Substitutions in a minibinder modelled against archaeal Cgi121

The target is the KEOPS complex subunit Cgi121 from Archaea.

Target sequence: MVKIATIKGSTKAVSIGGFNGVTVNDVDELLRNLKDAIGPAGFQVFNAARIAGWRHLYMAAVNAVGAIEAGSAISRGLSIEVLLYVSCQDQISKALDLVGIGPDTKQLALIVVGDSLSEAAFRKAFDILGKADDSVLALDEKKFREITQVFGVLENELKAVGGERYSALTSLLVEKGALLPLRR

Starting binder sequence: MVEKFEMSEEEFLLYFNSIAREAVDLFKETKKPTVKKVLDEQVPIYRKLFGDKYIDKAAEEFYEKLEKAKQ

Predicted starting complex, target first:
């Protein structure tokens, strides 16, 4: 299932999708094919095993669009800015290490951010990526452990956020992303 | 297959309040004057999403906590 939302007060819309059973033979070729299919909109792809859900991606897009529109972006473009907020990193190489795709990626998350998002363009991306599957975006125990390990999340940080464990992890990653400029 | 979705106002307020609390804690820890600058940049973004009334109230509470933390 692909989710679409608008960002209030902006001309941008956000599309988010999960894909299962993906085969990544050549990352550069995949990115070129996706760019051709999606067109001028900004997009990013992620290893879904490192993504805490659609809210994690959506809030990263909100912050990236806001930073671009305010002239305070960390990077030079919307696609990279989204990557930095999702990963909670201010360096592209570290961001890619945490959440980027590679030859071993079997579950992929796609985010598209643009002024006008057509279902036709997103269906072309489906043809490239295979079958949409919302379950790859959801947290489970395996993903929870992997994300906490990779992002270096401490138990006391989760306790400070409070609430249900999966919601707490998502909120914590949203916090860490939003406060990224303070940690530079 | 496409589904339209919407994040509720209550959900955005929870994220904003969590961000503001962590920013105050980070200021207490580091005393960096940039904490206010970053939040001044975040407030307009969330005001566009949520509207003035709720964000202005939460921002007032945050700035009061930040002033107390300077003491």
């Amino acid at each position: 299932m692909v989710k679409i939302a608008t960002i209030k007060g902006s001309t941008k819309a956000v599309s988010i999708g999960g894909f299962n059973g993906v085969t990544v033979n050549d990352v550069d070729e995949l990115l070129r094919n996706l760019k051709d299919a999606i067109g001028p909109a900004g997009f990013q792809v992620f290893n879904a095993a490192r993504i805490a859900g659609w809210r994690h991606l959506y809030m990263a897009a909100v912050n990236a669009v806001g930073a671009i529109e305010a002239g305070s972006a960390i990077s030079r473009g919307l696609s990279i800015e989204v990557l930095l907020y999702v990963s909670c990193q201010d360096q592209i190489s570290k961001a890619l290490d945490l959440v980027g795709i590679g030859p071993d990626t079997k579950q992929l998350a796609l985010i598209v951010v643009g002024d006008s998002l057509s279902e036709a363009a997103f269906r072309k991306a489906f043809d490239i990526l295979g079958k949409a599957d919302d379950s790859v975006l959801a947290l489970d125990e395996k993903k929870f452990r992997e994300i906490t390990q990779v992002f270096g999340v401490l138990e006391n940080e989760l306790k400070a956020v409070g609430g249900e464990r999966y919601s707490a992890l998502t909120s914590l990653l949203v916090e860490k992303g939003a406060l990224l400029p303070l940690r530079r | 297959m496409v589904e339209k979705f919407e994040m509720s106002e209550e959900e955005f307020l929870l994220y904003f309040n969590s961000i503001a609390r962590e920013a105050v804690d980070l200021f207490k820890e580091t005393k960096k004057p940039t904490v206010k600058k970053v939040l001044d940049e975040q407030v307009p973004i969330y005001r566009k999403l949520f509207g003035d009334k709720y964000i202005d109230k939460a921002a007032e509470e945050f700035y009061e906590k930040l002033e107390k933390a300077k003491q």

All structures and effects on binding described here are computational predictions, and none has been measured.

The first mutant, E3D+E22D+K48E, is predicted to lose affinity relative to the starting binder, which serves as the baseline. It shortens acidic side chains in the binder's N-terminal strand and first helix, and reverses a charge in its second helix. Neither sequence settles into a reliable binding pose, so the loss cannot be traced to contacts.

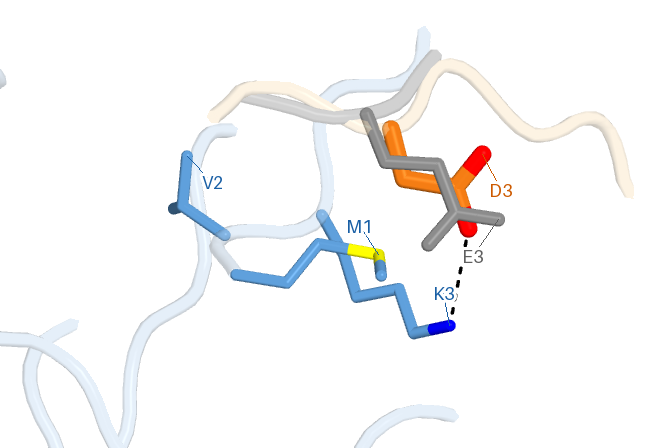
E3D near target Met1, Val2 and Lys3, with the old side chain in gray, the new one in orange and target residues in blue. Only one of the repeated predictions is pictured each time, with dashes for its possible hydrogen bonds; the text goes by what most predictions agree on, which may be fewer bonds.

Y15W+R21V+V35I is likely to be detrimental to binding. In the binder's first helix it enlarges an aromatic ring and replaces a long cation with a small branched group, and in the second it adds a little hydrophobic bulk. Placement on the target remains uncertain, and the baseline is kept.

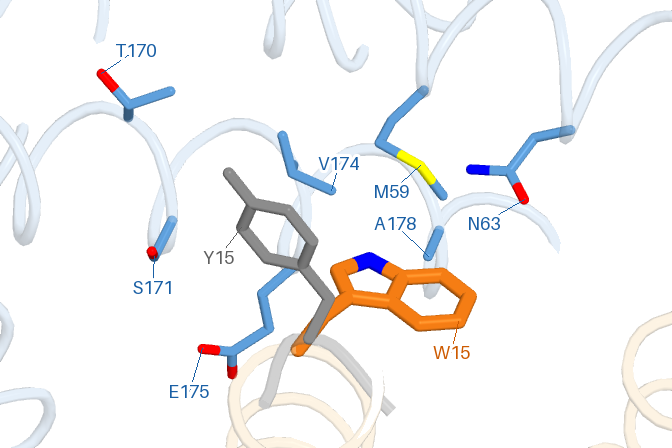
Y15W with target residues including Met59, Thr170, Ser171 and Val174.

For E11Y+E41A+K48S, predicted affinity falls below the baseline. Charges are removed from both binder helices, giving way to an aromatic ring at position 11 and small side chains at 41 and 48. No dependable interface emerges to show which change matters.

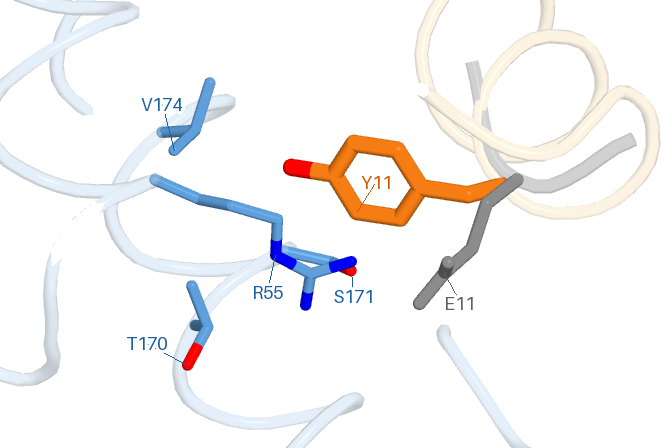
E11Y near target Arg55, Thr170, Ser171 and Val174, with the earlier binder overlaid on the mutant's pose.

Applied to the baseline, K4M+E11R+Q42R is computed to disfavor binding. The binder's strand exchanges a lysine for a hydrophobic methionine, and each helix gains an arginine. The pose is again too uncertain to offer an explanation.

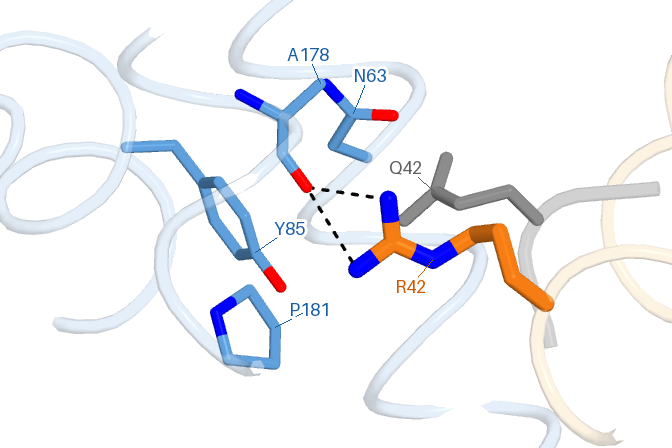
Q42R with target Asn63, Tyr85, Ala178 and Pro181.

The E3D+F5L+Y15E mutant is modelled to bind worse. Besides shortening the acid in the binder's strand, it removes aromatic rings from the adjoining loop and the first helix. No contacts can be assigned with confidence, and the starting sequence remains the baseline.

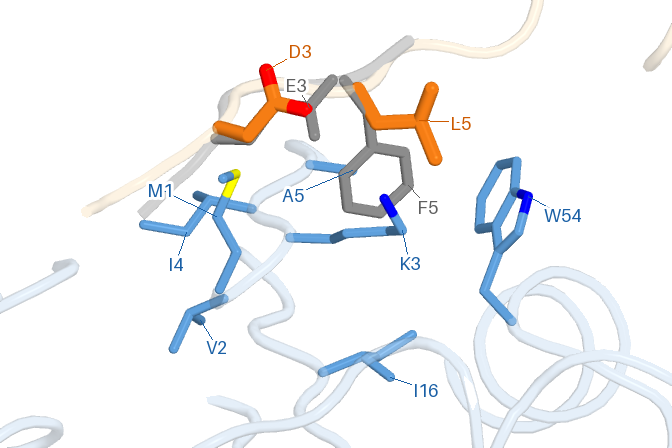
F5L and E3D beside target residues including Lys3, Ile4 and Trp54.

Predicted binding rises with E22K, which becomes the new baseline. The binder now adopts a well-defined pose, with its Lys22, in the first helix, lying against target Glu175 and Leu179. The original glutamate may have been repelled by target Glu175, whereas lysine offers a complementary charge and a hydrocarbon stem suited to the leucine. This would also fit the lack of benefit from the mutant carrying aspartate here, although the charge argument is an inference and no salt bridge is seen from binder Lys22.

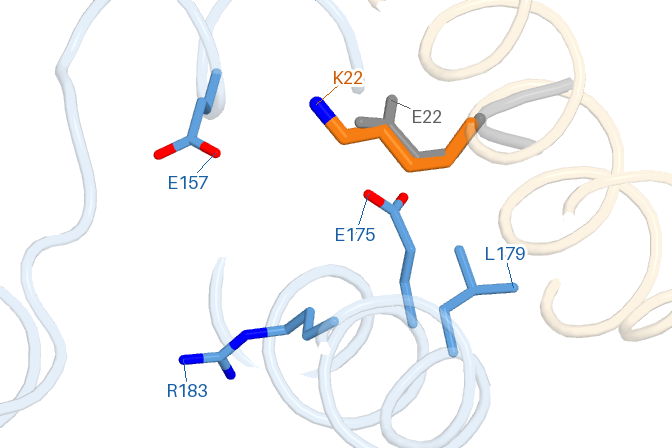
E22K with target Glu157, Glu175, Leu179 and Arg183.

V2N probably makes no real difference to predicted affinity. Binder Val2, in the strand, rests against target Ile4 and Glu119, and asparagine keeps those contacts while adding a hydrogen bond to Glu119. Elsewhere, binder Lys48 loses its hydrogen bond to the backbone of target Gly9. The new bond may only repay the cost of drawing a polar group away from water, and valine is retained.

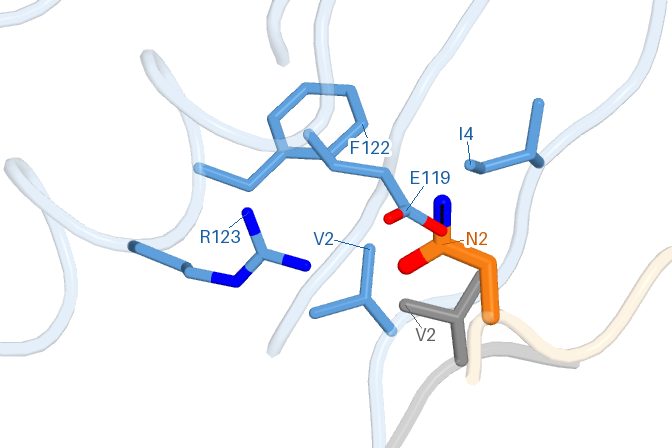
V2N with target residues including Ile4, Glu119 and Arg123.

M1V+F5L is likely to be neutral for binding, and is not carried forward. Like the methionine before it, binder Val1 touches target Met1 and forms a backbone hydrogen bond with target Val2. In the loop after the strand, binder Leu5 preserves the phenylalanine's contacts with target Lys3, Ile4 and Trp54, including the backbone bond to Ile4, but does not reach Ala5 or Tyr58. Binder Tyr46 gains contact with target Met59, while the salt bridge from binder Arg21 to target Glu175 and the contacts of binder Lys48 and Leu49 at the target's Lys8–Gly9 loop are reduced. The strand pairing plausibly survives because it relies on main-chain atoms.

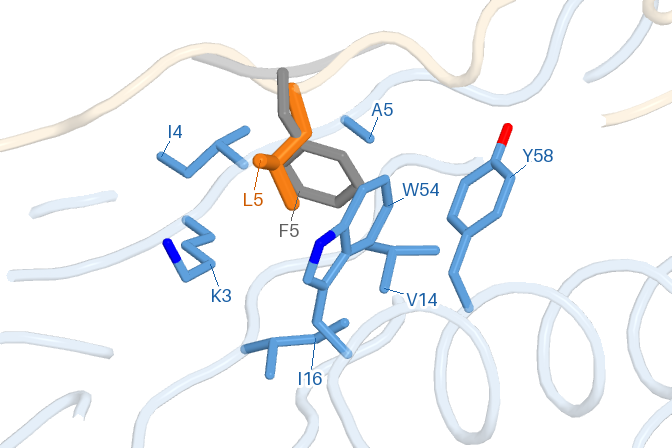
F5L with target residues including Lys3, Ile4, Ala5, Trp54 and Tyr58.

For F5D+S18K, predicted affinity falls sharply, and the binder no longer holds a defined pose. In the baseline, binder Phe5 lies against target Trp54, Tyr58 and the target's N-terminal strand, while binder Ser18, in the first helix, hydrogen-bonds to target Glu175. Aspartate would place a charge on a largely nonpolar patch, and lysine may be too long for the serine's site despite the nearby acid. Either could account for the loss.

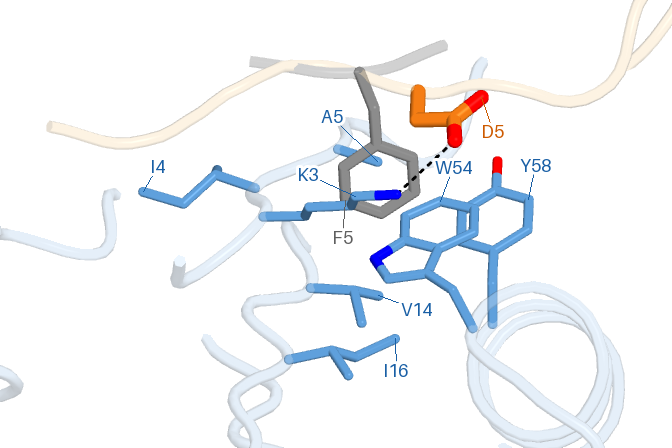
F5D with target residues including Ile4, Ala5, Trp54 and Tyr58.

Applied to the baseline, M7P+T34K is computed to favor binding strongly, and both substitutions are carried forward. In the binder's loop, Met7 contacts target Arg55, Tyr58 and Met59, whereas Pro7 sits against Trp54 and Tyr58. Proline stacks well on aromatic rings and may also stiffen the loop. In the binder's second helix, Thr34 only grazes target Leu182, but the longer Lys34 lies along it and hydrogen-bonds to its backbone.

The surrounding interface shifts as well. Binder Glu6 gains a salt bridge to target Lys8, and binder Phe12 and Leu26 reach target Tyr58 and Leu179, respectively. Binder Phe5, Tyr15 and Ile19 lose contact with target Tyr58, Arg55 and Leu179, in that order. The improvement cannot be assigned to either substitution alone.

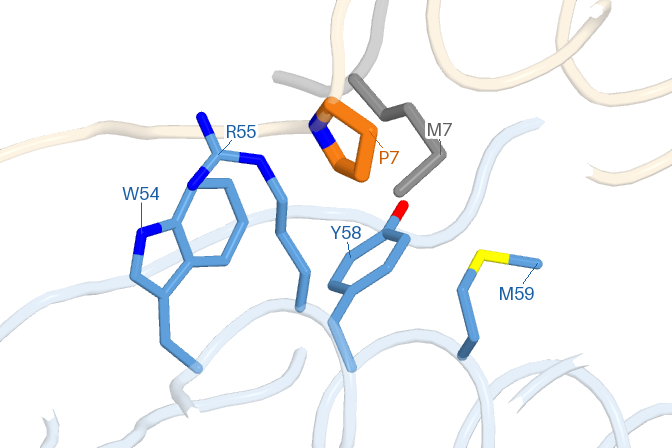
M7P with target Trp54, Arg55, Tyr58 and Met59.

The F5L+E9R+S18T mutant is modelled to bind better and becomes the baseline. Binder Thr18 exchanges the serine's hydrogen bond to target Glu175 for one to Ser171 and packs against both, as its extra methyl group might allow. Binder Leu5 keeps target Lys3, Trp54 and the backbone bond to Ile4, with less packing on Ile4 and Ala5. Position 9, in the binder's first helix, makes no persistent contact as either glutamate or arginine. Binder Met1 also gains a backbone hydrogen bond to target Glu119, and binder Tyr15 reaches target Thr170. Because F5L was earlier part of a neutral mutant, the threonine is a plausible contributor, but its effect is not isolated.

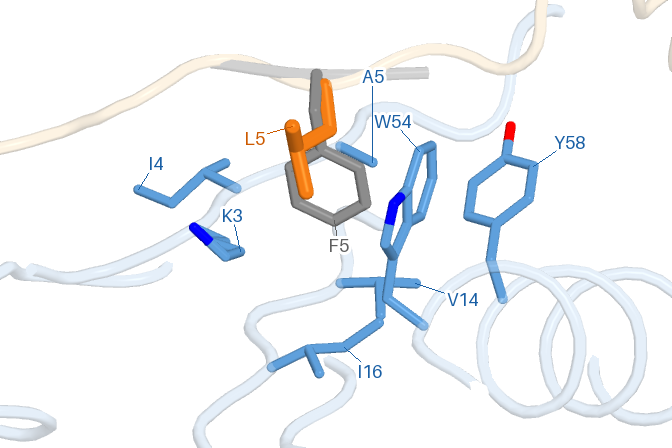
F5L beside target residues including Lys3, Ile4 and Trp54.

Predicted binding drops steeply with E3D+K4G+Y15Q. Binder Glu3 pairs through its backbone with target Val2 and Ile4 and forms a salt bridge to target Lys3, while binder Lys4 only brushes Ile4. Neither Asp3 nor Gly4 stays in contact, and binder Met1 and Val2 also lose interactions, suggesting that a shorter acid and a flexible glycine loosen the strand. In the first helix, binder Tyr15 spans target Met59, Thr170, Ser171 and Val174; glutamine gives up Met59 and Thr170 and hydrogen-bonds to target Arg55. New contacts from binder Pro7 to target Arg55 and binder Val35 to target Leu182 do not compensate.

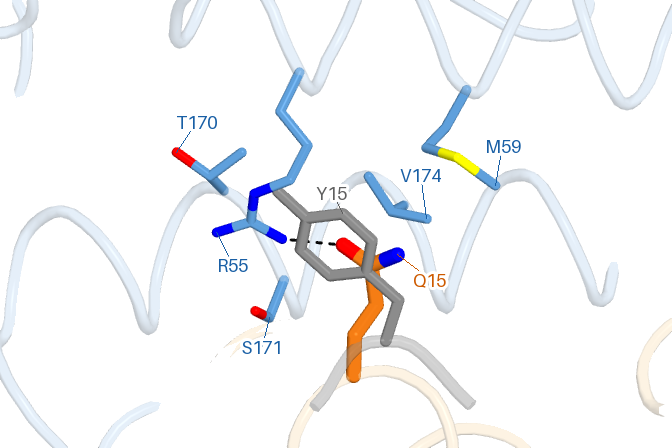
Y15Q with target Arg55, Met59, Thr170, Ser171 and Val174.

Y15Q+K48N is expected to lower affinity. Binder Asn48, in the second helix, touches target Gly9 as the lysine does. Binder Gln15 hydrogen-bonds to target Arg55 and the backbone of Ser171 but again leaves Met59 and Thr170, and binder Leu14 and Thr18 lose their packing on target Ser171. The missing ring is the more evident cause, and the baseline stands.

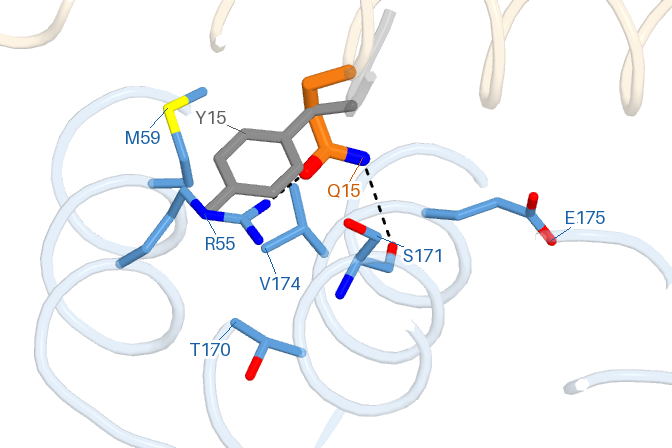
Y15Q with target residues including Arg55, Ser171, Val174 and Glu175.

E6T+Y15Q is likely to be detrimental to binding. The uncharged threonine in the binder's loop forfeits the salt bridge from Glu6 to target Lys8. Binder Gln15 again bonds to target Arg55 and the Ser171 backbone in place of the tyrosine's broader packing. Binder Met1 and Val2 also disengage from target Glu119, and binder Leu14 from target Ser171. Both substitutions remove interactions, and their shares are unresolved.

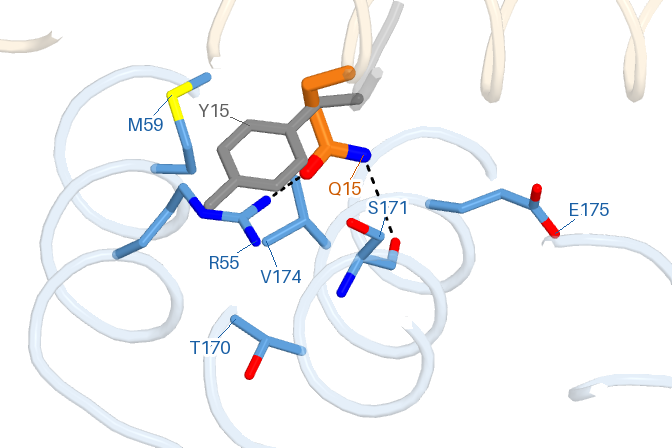
Y15Q beside target residues including Arg55, Met59, Thr170 and Ser171.

For E3F+V38E+Q42Y, predicted affinity falls far below the baseline, and the pose becomes unreliable. Phenylalanine cannot reproduce the salt bridge from binder Glu3 to target Lys3. In the second helix, binder Val38 nestles against target Leu179 and Leu182, a poor setting for a glutamate. Binder Gln42 hydrogen-bonds to target Asn63 and touches Ala178, where tyrosine may be too bulky. Any of these changes could be responsible.

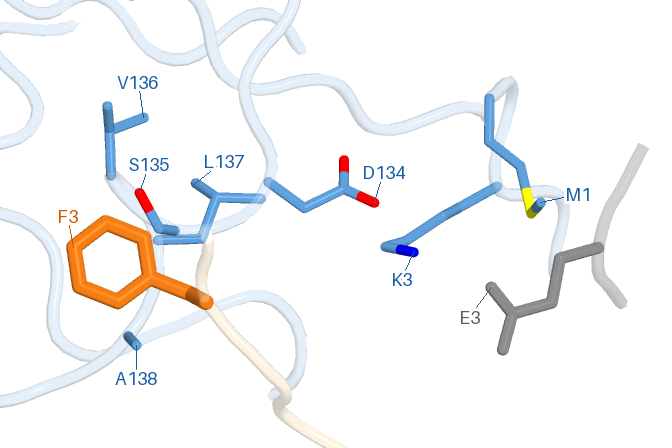
E3F near target residues including Met1, Lys3 and Asp134, with the mutant overlaid on the earlier design's pose.

Applied alone to the baseline, Y15Q is computed to disfavor binding strongly. Binder Gln15 hydrogen-bonds to target Arg55 and retains Val174 but loses Met59, Thr170 and Ser171. Binder Phe12 gains target Arg55, while binder Val2, Pro7 and Leu14 lose target Glu119, Trp54 and Ser171, respectively. This mutant isolates position 15 and suggests that a ring bridging the target's helices is worth more than a new polar bond. The Ser171 backbone bond is absent here, as in the other steeply weakened Gln15 mutant, but the contacts do not establish why adding K48N or E6T softens the loss.

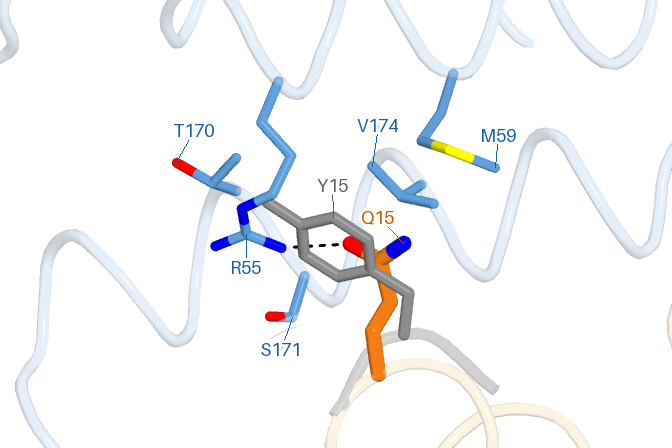
Y15Q alone, with target Arg55, Met59, Thr170, Ser171 and Val174.

The best design overall carries F5L+M7P+E9R+S18T+E22K+T34K. It has a confidently modelled interface and is predicted to bind far better than the starting binder.

Final binder sequence: MVEKLEPSREEFLLYFNTIARKAVDLFKETKKPKVKKVLDEQVPIYRKLFGDKYIDKAAEEFYEKLEKAKQ

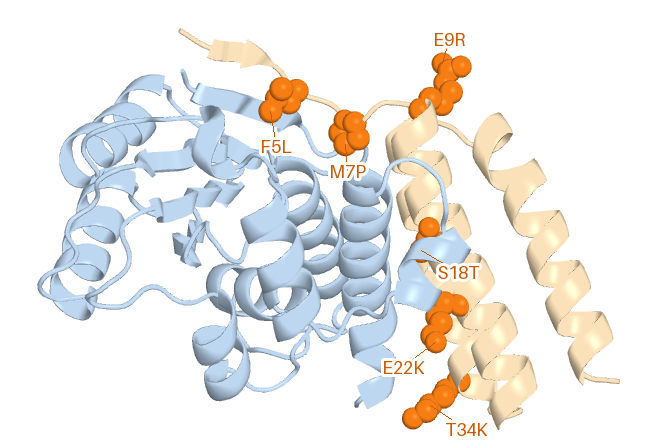
The final complex, with the target in pale blue, the binder in pale orange and side chains that differ from the start as orange spheres.

The predictions favor a binder that pairs an N-terminal strand with target Val2 and Ile4 and lays its helices across the target's helical face. The strand and loop suit glutamates at binder positions 3 and 6, opposite target Lys3 and Lys8, followed by nonpolar cover for target Trp54 and Tyr58 from leucine or phenylalanine at 5, proline at 7 and phenylalanine at 12. In the first helix, the best-supported preferences are tyrosine at 15, across target Met59, Thr170, Ser171 and Val174, and lysine at 22, beside target Glu175 and Leu179. A small hydroxyl-bearing residue fits position 18, and binder Glu11 pairs with target Arg55. In the second helix, the favored design uses Lys34 and Val38 against target Leu182 and Gln42 against target Asn63.

The predictions most clearly argue against glutamine at binder position 15 and an acid at 22. On the weaker evidence of combined substitutions, they also discourage charges at the nonpolar positions 5 and 38, long or bulky residues at 18 and 42, glycine in the strand, and removal of the glutamates that face the target's lysines.